The target is the DRBM domain of ribonuclease 3 from Nitratiruptor sp.

Target sequence: DFKTALQEFTQAHYGITPTYKLLGSSGPDHKKEFEVAVLLHEETISTAKGRSKKAAQQEAAKEALKILKA

Starting nanobody, numbered sequentially along its chain: EVQLVESGGGLVEAGGSLRLSCVASGLTSSLSAMAWFRQVPGQEREFVSHILIRFDATYYADSVKGRFTISRDNAKNAMYLQMNELKPDDTAVYYCAARGRKSVFSPTSDKGYFWGQGTQVTVSS

Predicted starting complex, target first:
Amino acid sequence: DFKTALQEFTQAHYGITPTYKLLGSSGPDHKKEFEVAVLLHEETISTAKGRSKKAAQQEAAKEALKILKA
Amino acid sequence: EVQLVESGGGLVEAGGSLRLSCVASGLTSSLSAMAWFRQVPGQEREFVSHILIRFDATYYADSVKGRFTISRDNAKNAMYLQMNELKPDDTAVYYCAARGRKSVFSPTSDKGYFWGQGTQVTVSS
């Protein structure tokens, strides 16, 4: 679970809990696409899209881990 | 409100090294990231590397990882890109970029940045 891994990483390294912000949705109702940002102290670390808000959050957390752990 | 000035570009043989510099001035205290992007004429700007200032976290595009190193000197408001093992494919205009803390864009996106003028890097075979 990338959201859990991100929280563990940011707590261990920065003492910060990540937050998630819905940036928007697009597409027809039956094929909606959601875009979500991961924030640390109100700074955007990553964004991602998914077919659900939860899927977008998981992808954004995965990308955030790549950026922070590189 | 932020001005960025690049230097250090030039012509170098394949396998060689260059060190790019970028000095930031103006409203620099609220920056969240500084980055390098590059662009070949007729193509979109390509992310190269960034540093997230508050988190002291560096990140690299796969095409340059292991060869390029980004660093920052807080006292001089300067950022550097050490480019080693240069290849002809690294030929491009390199742009210094900086962004504030309220950007909604990913730091690897070319949106939400203030841009320098660019410096040409040419790698001959």
């Amino acid at each position: 679970d990338f959201k859990t891994a991100l929280q563990e990483f940011t707590q261990a390294h920065y003492g910060i809990t990540p937050t998630y912000k819905l940036l928007g949705s697009s597409g027809p109702d039956h094929k909606k696409e959601f875009e979500v940002a991961v924030l640390l102290h109100e700074e955007t670390i990553s964004t991602a899209k998914g077919r659900s808000k939860k899927a977008a959050q998981q992808e954004a957390a995965k990308e955030a881990l790549k950026i922070l752990k590189a | 409100e932020v001005q960025l000035v690049e230097s250090g570009g030039g012509l170098v043989e394949a396998g060689g090294s260059l060190r790019l510099s970028c000095v930031a001035s103006g409203l620099t205290s609220s920056l969240s990231a500084m980055a390098w992007f590059r662009q070949v004429p007729g193509q979109e700007r390509e992310f190269v590397s960034h540093i997230l200032i508050r988190f002291d976290a560096t990140y690299y595009a796969d095409s340059v990882k292991g060869r390029f190193t980004i660093s920052r000197d807080n006292a001089k408001n300067a950022m550097y890109l050490q480019m080693n093992e240069l290849k002809p494919d690294d030929t491009a205009v390199y742009y210094c970029a900086a962004r504030g803390r309220k950007s909604v864009f990913s730091p690897t996106s070319d949106k939400g940045y203030f841009w320098g003028q660019g410096t040409q890097v040419t790698v001959s075979s």

All structures and effects on binding here are computed estimates, untested by experiment.

## Variant 1: R101K

Is R101K predicted to hold the target more firmly than the starting design does? No, about as firmly. In the binder's CDR3, R101 packs against the target's E43 and forms a salt bridge with it. Lysine keeps the packing without the bridge, which suggests the bridge is dispensable. The starting design stays.

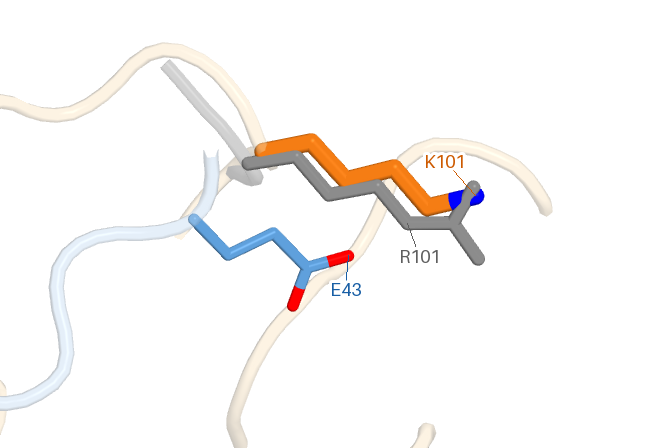
R101K beside target E43, with the old side chain gray, the new one orange and target residues blue. Each close-up shows one of several predicted models, with close polar atoms joined by dashes; the description keeps to bonds found in a majority of the models.

## Variant 2: H50M

Does H50M reduce predicted binding? No, it increases it. Histidine at this CDR2 position only grazes the target's helical I67, whereas methionine packs against it. A flexible, nonpolar chain probably suits isoleucine better than a polar ring does. The binder's S106 also shifts from target S46 to T47. H50M is carried forward.

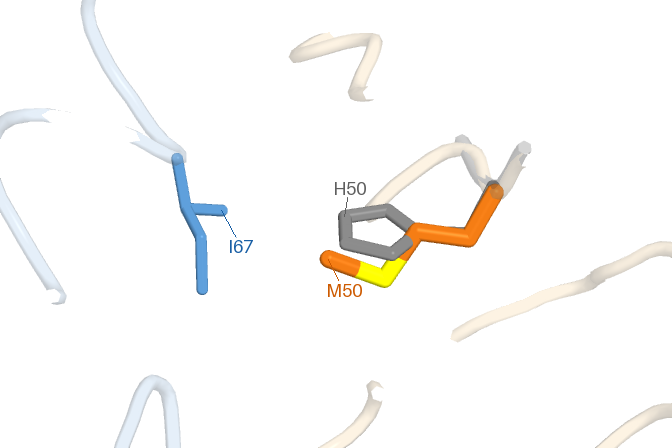
H50M beside target I67.

## Variant 3: Y59F+S106Y

What does Y59F+S106Y do to predicted affinity? It lowers it sharply. Previously, Y59 in CDR2 rests on the target's K66, I67 and A70, and S106 in CDR3 on T47. With a hydroxyl removed from one and a large ring added to the other, no reliable binding arrangement emerges. Either substitution could be responsible, and neither is kept.

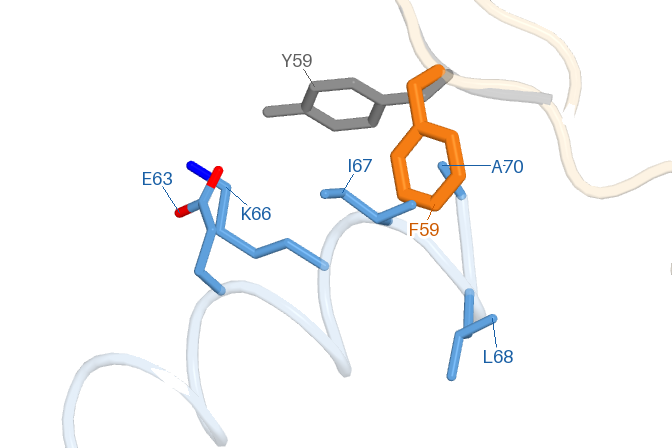
Y59F laid onto the earlier design's pose, near target E63, K66, I67, L68 and A70.

## Variant 4: A57Y

Can A57Y be made without an expected loss of binding? No, predicted binding drops steeply. The small A57 in CDR2 sits against the target's helical L68, and with tyrosine there the complex cannot be modeled with confidence. The ring may be too large for the space. The H50M design stays.

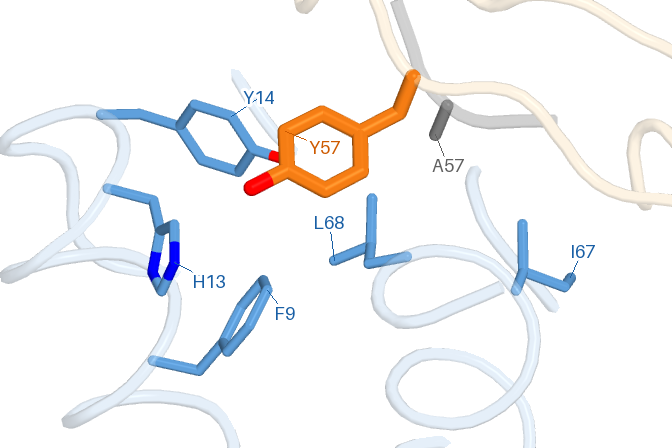
A57Y near target F9, H13, Y14, I67 and L68.

## Variant 5: A57V

Is A57V favorable or unfavorable for predicted binding? Favorable. Valine keeps alanine's contact with the target's L68 and also reaches I67, while the binder's R54 gains packing against target E43. A modest nonpolar addition seems to fill space that tyrosine would overfill. The best design so far now carries H50M+A57V.

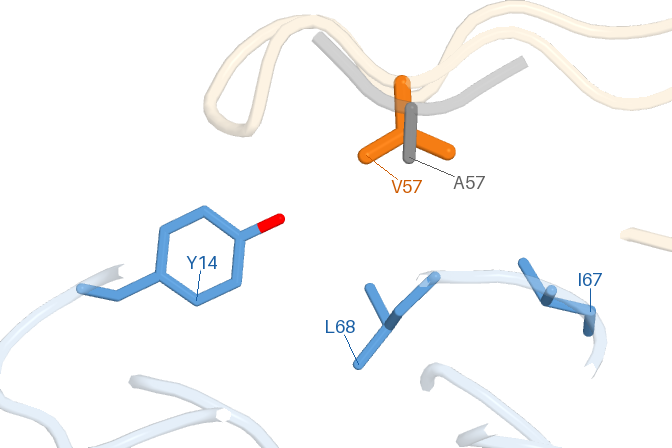
A57V near target Y14, I67 and L68.

## Variant 6: S106N

Should S106N give a firmer hold than the best design so far? No, the predicted hold is weaker. Serine and asparagine both lie against T47 on the target's strand, so the contacts do not explain the loss. The larger amide may fit less comfortably. Serine stays.

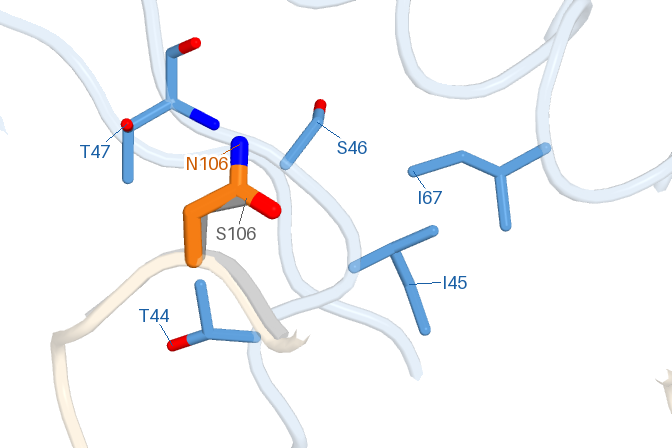
S106N near target T44, I45, S46, T47 and I67.

## Variant 7: F55Y+Y59W

Does F55Y+Y59W weaken modeled binding? Yes, greatly. Beforehand, F55 in CDR2 lies against the target's Y14, L40 and I45, and Y59 against K66, I67 and A70. The variant has no dependable modeled position on the target. A hydroxyl in a largely nonpolar patch or the bulkier tryptophan could be the cause, but their effects cannot be separated. Both are dropped.

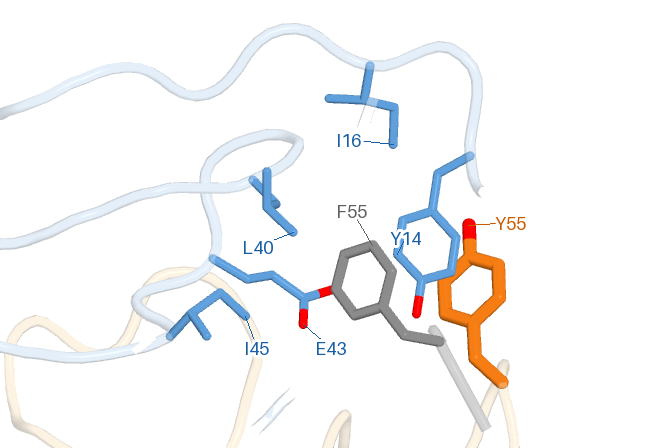
F55Y laid onto the earlier design's pose, near target Y14, I16, L40, E43 and I45.

## Variant 8: P107Y

How does P107Y affect estimated affinity? It lowers it by a wide margin. Proline in CDR3 packs on the target's I45. Tyrosine keeps that contact and adds hydrogen bonds to target E43 and, backbone to backbone, to I45. Yet the binder's R54, V57 and S106 lose their packing against target E43, I67 and T47, respectively. Trading a rigid proline for a bulky ring may disturb the wider fit. Proline stays.

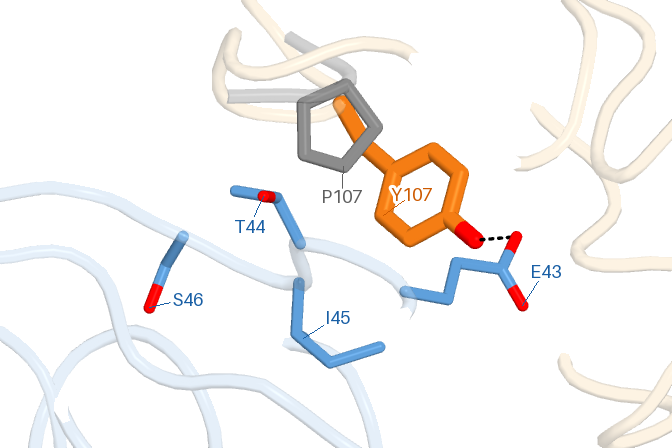
P107Y near target E43, T44, I45 and S46.

## Variant 9: L52P+F55K

Is L52P+F55K expected to preserve binding? No, predicted binding falls heavily. In CDR2, L52 and F55 both touch the target's I45, and F55 also meets Y14 and L40. Once they are replaced, no convincing complex forms in the model. Proline could distort the backbone, and lysine brings charge to a nonpolar patch, so either may be at fault. Neither is kept.

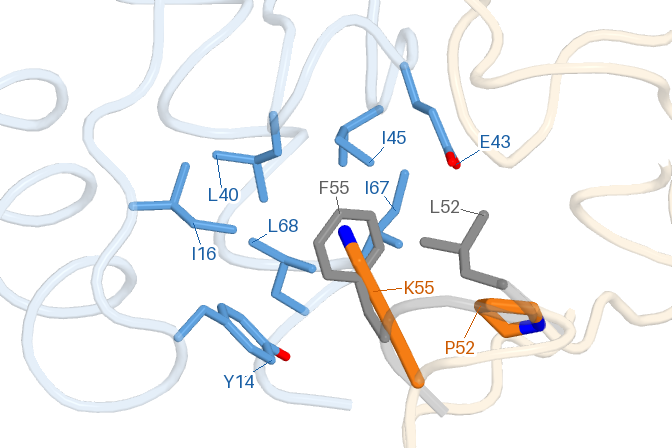
L52P+F55K laid onto the earlier design's pose, near target Y14, I16, L40, E43, I45, I67 and L68.

## Variant 10: D56G+V57A

Does D56G+V57A help or hurt predicted binding? It hurts. Binder position 56 makes no lasting target contact as aspartate or glycine. Alanine at 57 keeps the target's L68 but loses I67, and the binder's R54 stops packing on target E43. This undoes the contacts gained with A57V and probably explains the decline, though glycine may contribute. D56 and V57 stay.

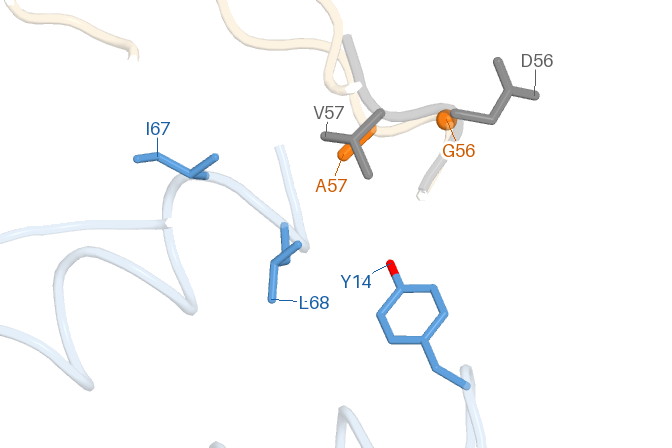
D56G+V57A near target Y14, I67 and L68.

## Variant 11: R54E+F55V

Is the target predicted to be held more tightly with R54E+F55V? No, far less tightly. The binder's R54 packs against the target's H41 and E43, with a hydrogen bond to the first and a salt bridge to the second. Glutamate might repel E43, while valine would cover less of target Y14, L40 and I45 than F55 does. The variant yields no trustworthy pose, and the cause is unresolved. Both are discarded.

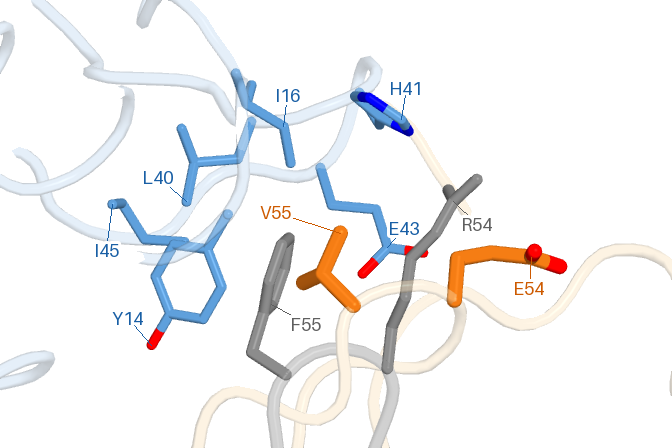
R54E+F55V near target Y14, I16, L40, H41, E43 and I45.

## Variant 12: S103T

Does S103T cost any predicted binding? No, it roughly holds. Both serine and threonine in CDR3 make a backbone hydrogen bond to the target's T44, which may be why the extra methyl matters little. Elsewhere, the binder's V104 gains contact with target L23, while R54 loses packing on target E43. Serine stays.

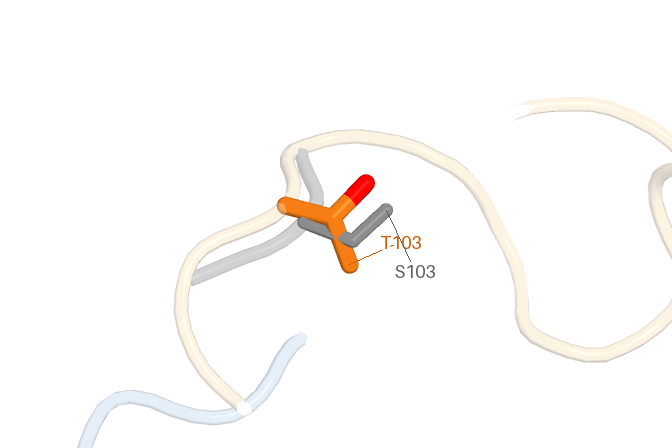
Close-up of S103T, with no target residue near enough to draw.

## Variant 13: R99A

What happens to computed affinity with R99A? It falls a long way. R99 in CDR3 donates a hydrogen bond to the backbone of the target's T44. Alanine's side chain cannot, and the model no longer places the binder with confidence. Arginine may also support the loop's shape, so the bond need not be the cause. R99 stays.

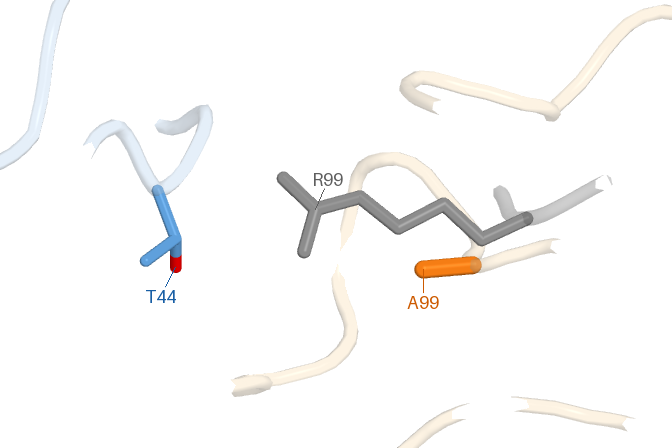
R99A beside target T44.

## Variant 14: R101K+F105S

Can R101K+F105S be introduced without sacrificing predicted binding? Yes, binding is expected to improve. Lysine again packs on the target's E43 without arginine's salt bridge, and CDR3 position 105 only brushes target T44 and T47 as either residue. The binder's V104 gains target L23, while R99 loses its hydrogen bond to T44, so that bond appears optional.

R101K alone was neutral in the starting design, which hints that removing a little-used aromatic ring helps. However, F105S is never tried alone, and the contacts offer no clear explanation. Both substitutions join H50M+A57V in the best design so far.

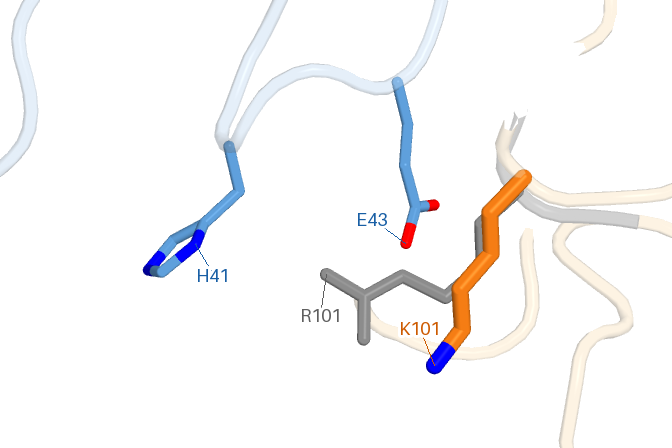
R101K near target H41 and E43.

## Variant 15: D110P

Is D110P favorable or unfavorable in the model? Neither; it looks neutral. This CDR3 position has no steady contact with the target before or after, which may be why losing a charge and stiffening the backbone is tolerated. It is not carried forward.

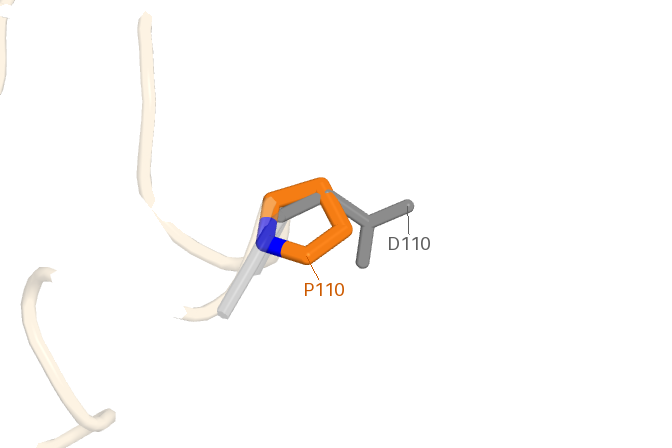
Close-up of D110P, with no target residue near enough to draw.

## Variant 16: G100S

Does G100S give a firmer predicted grip than the best design so far? No, much the same. Neither glycine nor serine engages the target consistently, and CDR3 seems to have room for the small polar side chain. Glycine stays.

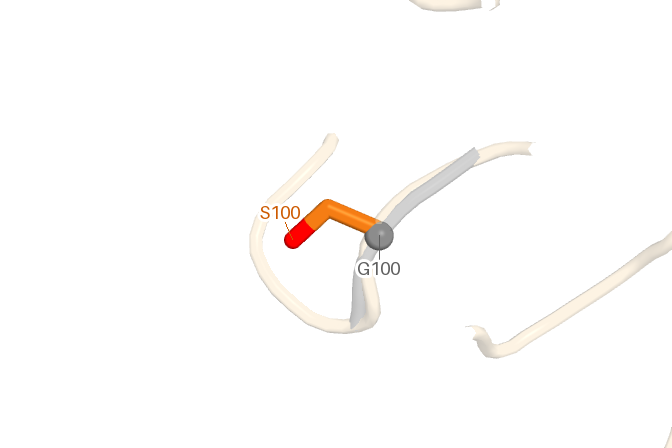
Close-up of G100S, with no target residue near enough to draw.

## Variant 17: F55M

Is F55M predicted to reduce binding? Yes, it is. Methionine touches the same target residues as phenylalanine: Y14, L40 and I45. Next door, the binder's R54 gains a hydrogen bond to target H41 but loses its packing and salt bridge with E43. The flat, rigid ring may fill this patch better and help position R54. Phenylalanine stays.

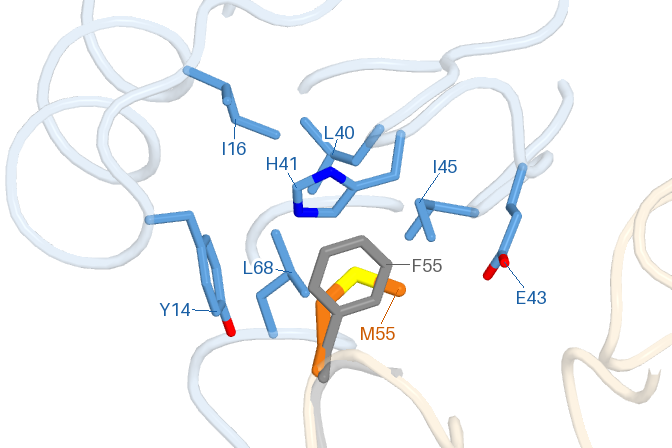
F55M near target Y14, I16, L40, H41, E43, I45 and L68.

## Variant 18: A33V

What does A33V do to expected affinity? It leaves it about unchanged. Neither residue at this CDR1 position keeps up a target contact. The binder's R54 and V57 lose packing against target E43 and I67, respectively, without a clear penalty, so individual contacts are an imperfect guide. Alanine stays.

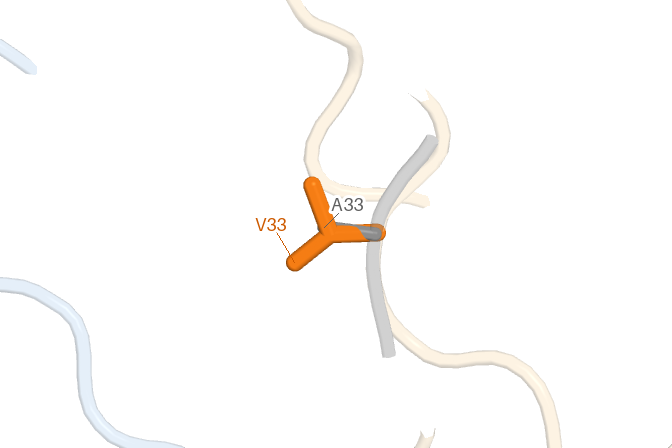
Close-up of A33V, with no target residue near enough to draw.

## What this target wants

The best design overall is variant 14, carrying H50M+A57V+R101K+F105S. Its interface is modeled with confidence, and it is predicted to bind far better than the starting nanobody.

Final sequence: EVQLVESGGGLVEAGGSLRLSCVASGLTSSLSAMAWFRQVPGQEREFVSMILIRFDVTYYADSVKGRFTISRDNAKNAMYLQMNELKPDDTAVYYCAARGKKSVSSPTSDKGYFWGQGTQVTVSS

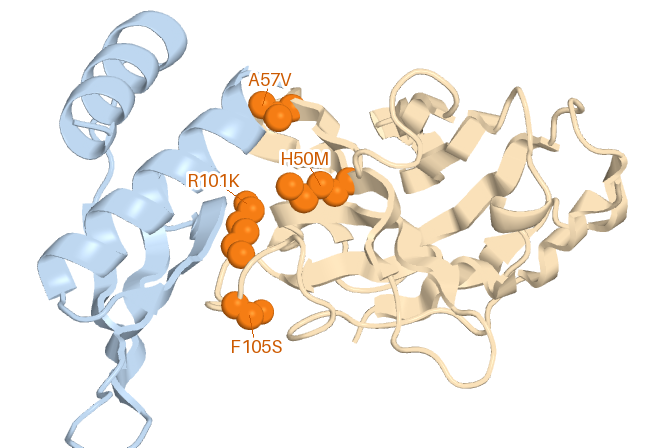
The final complex, with the target pale blue, the binder pale orange and side chains that differ from the start as orange spheres.

The predictions favor a snug, mostly nonpolar CDR2. The binder's M50 and V57 cover the target's I67, with V57 also reaching L68, and valine fares better there than alanine or tyrosine. Binder F55 suits the target's Y14, L40 and I45 better than methionine does. L52 rests on target I45 and Y59 on K66, I67 and A70, though neither is varied alone.

Around the target's E43, the modeled interface uses the binder's S32, a positive R54 and K101, whose salt bridge as arginine seems unnecessary. Along the target's strands, the predictions favor a CDR3 that retains R99, with serine or threonine at 103 bonding through the backbone to T44. Binder V104 meets target L23, a small S106 meets T47, and P107 meets I45. Serine at 105 is favored in combination with K101.

The predictions argue against tyrosine at binder positions 57 and 107, asparagine at 106, alanine at 99, and the paired changes tried at 55 and 59. The substitutions at 33, 100 and 110, which lack steady target contact, bring no predicted gain.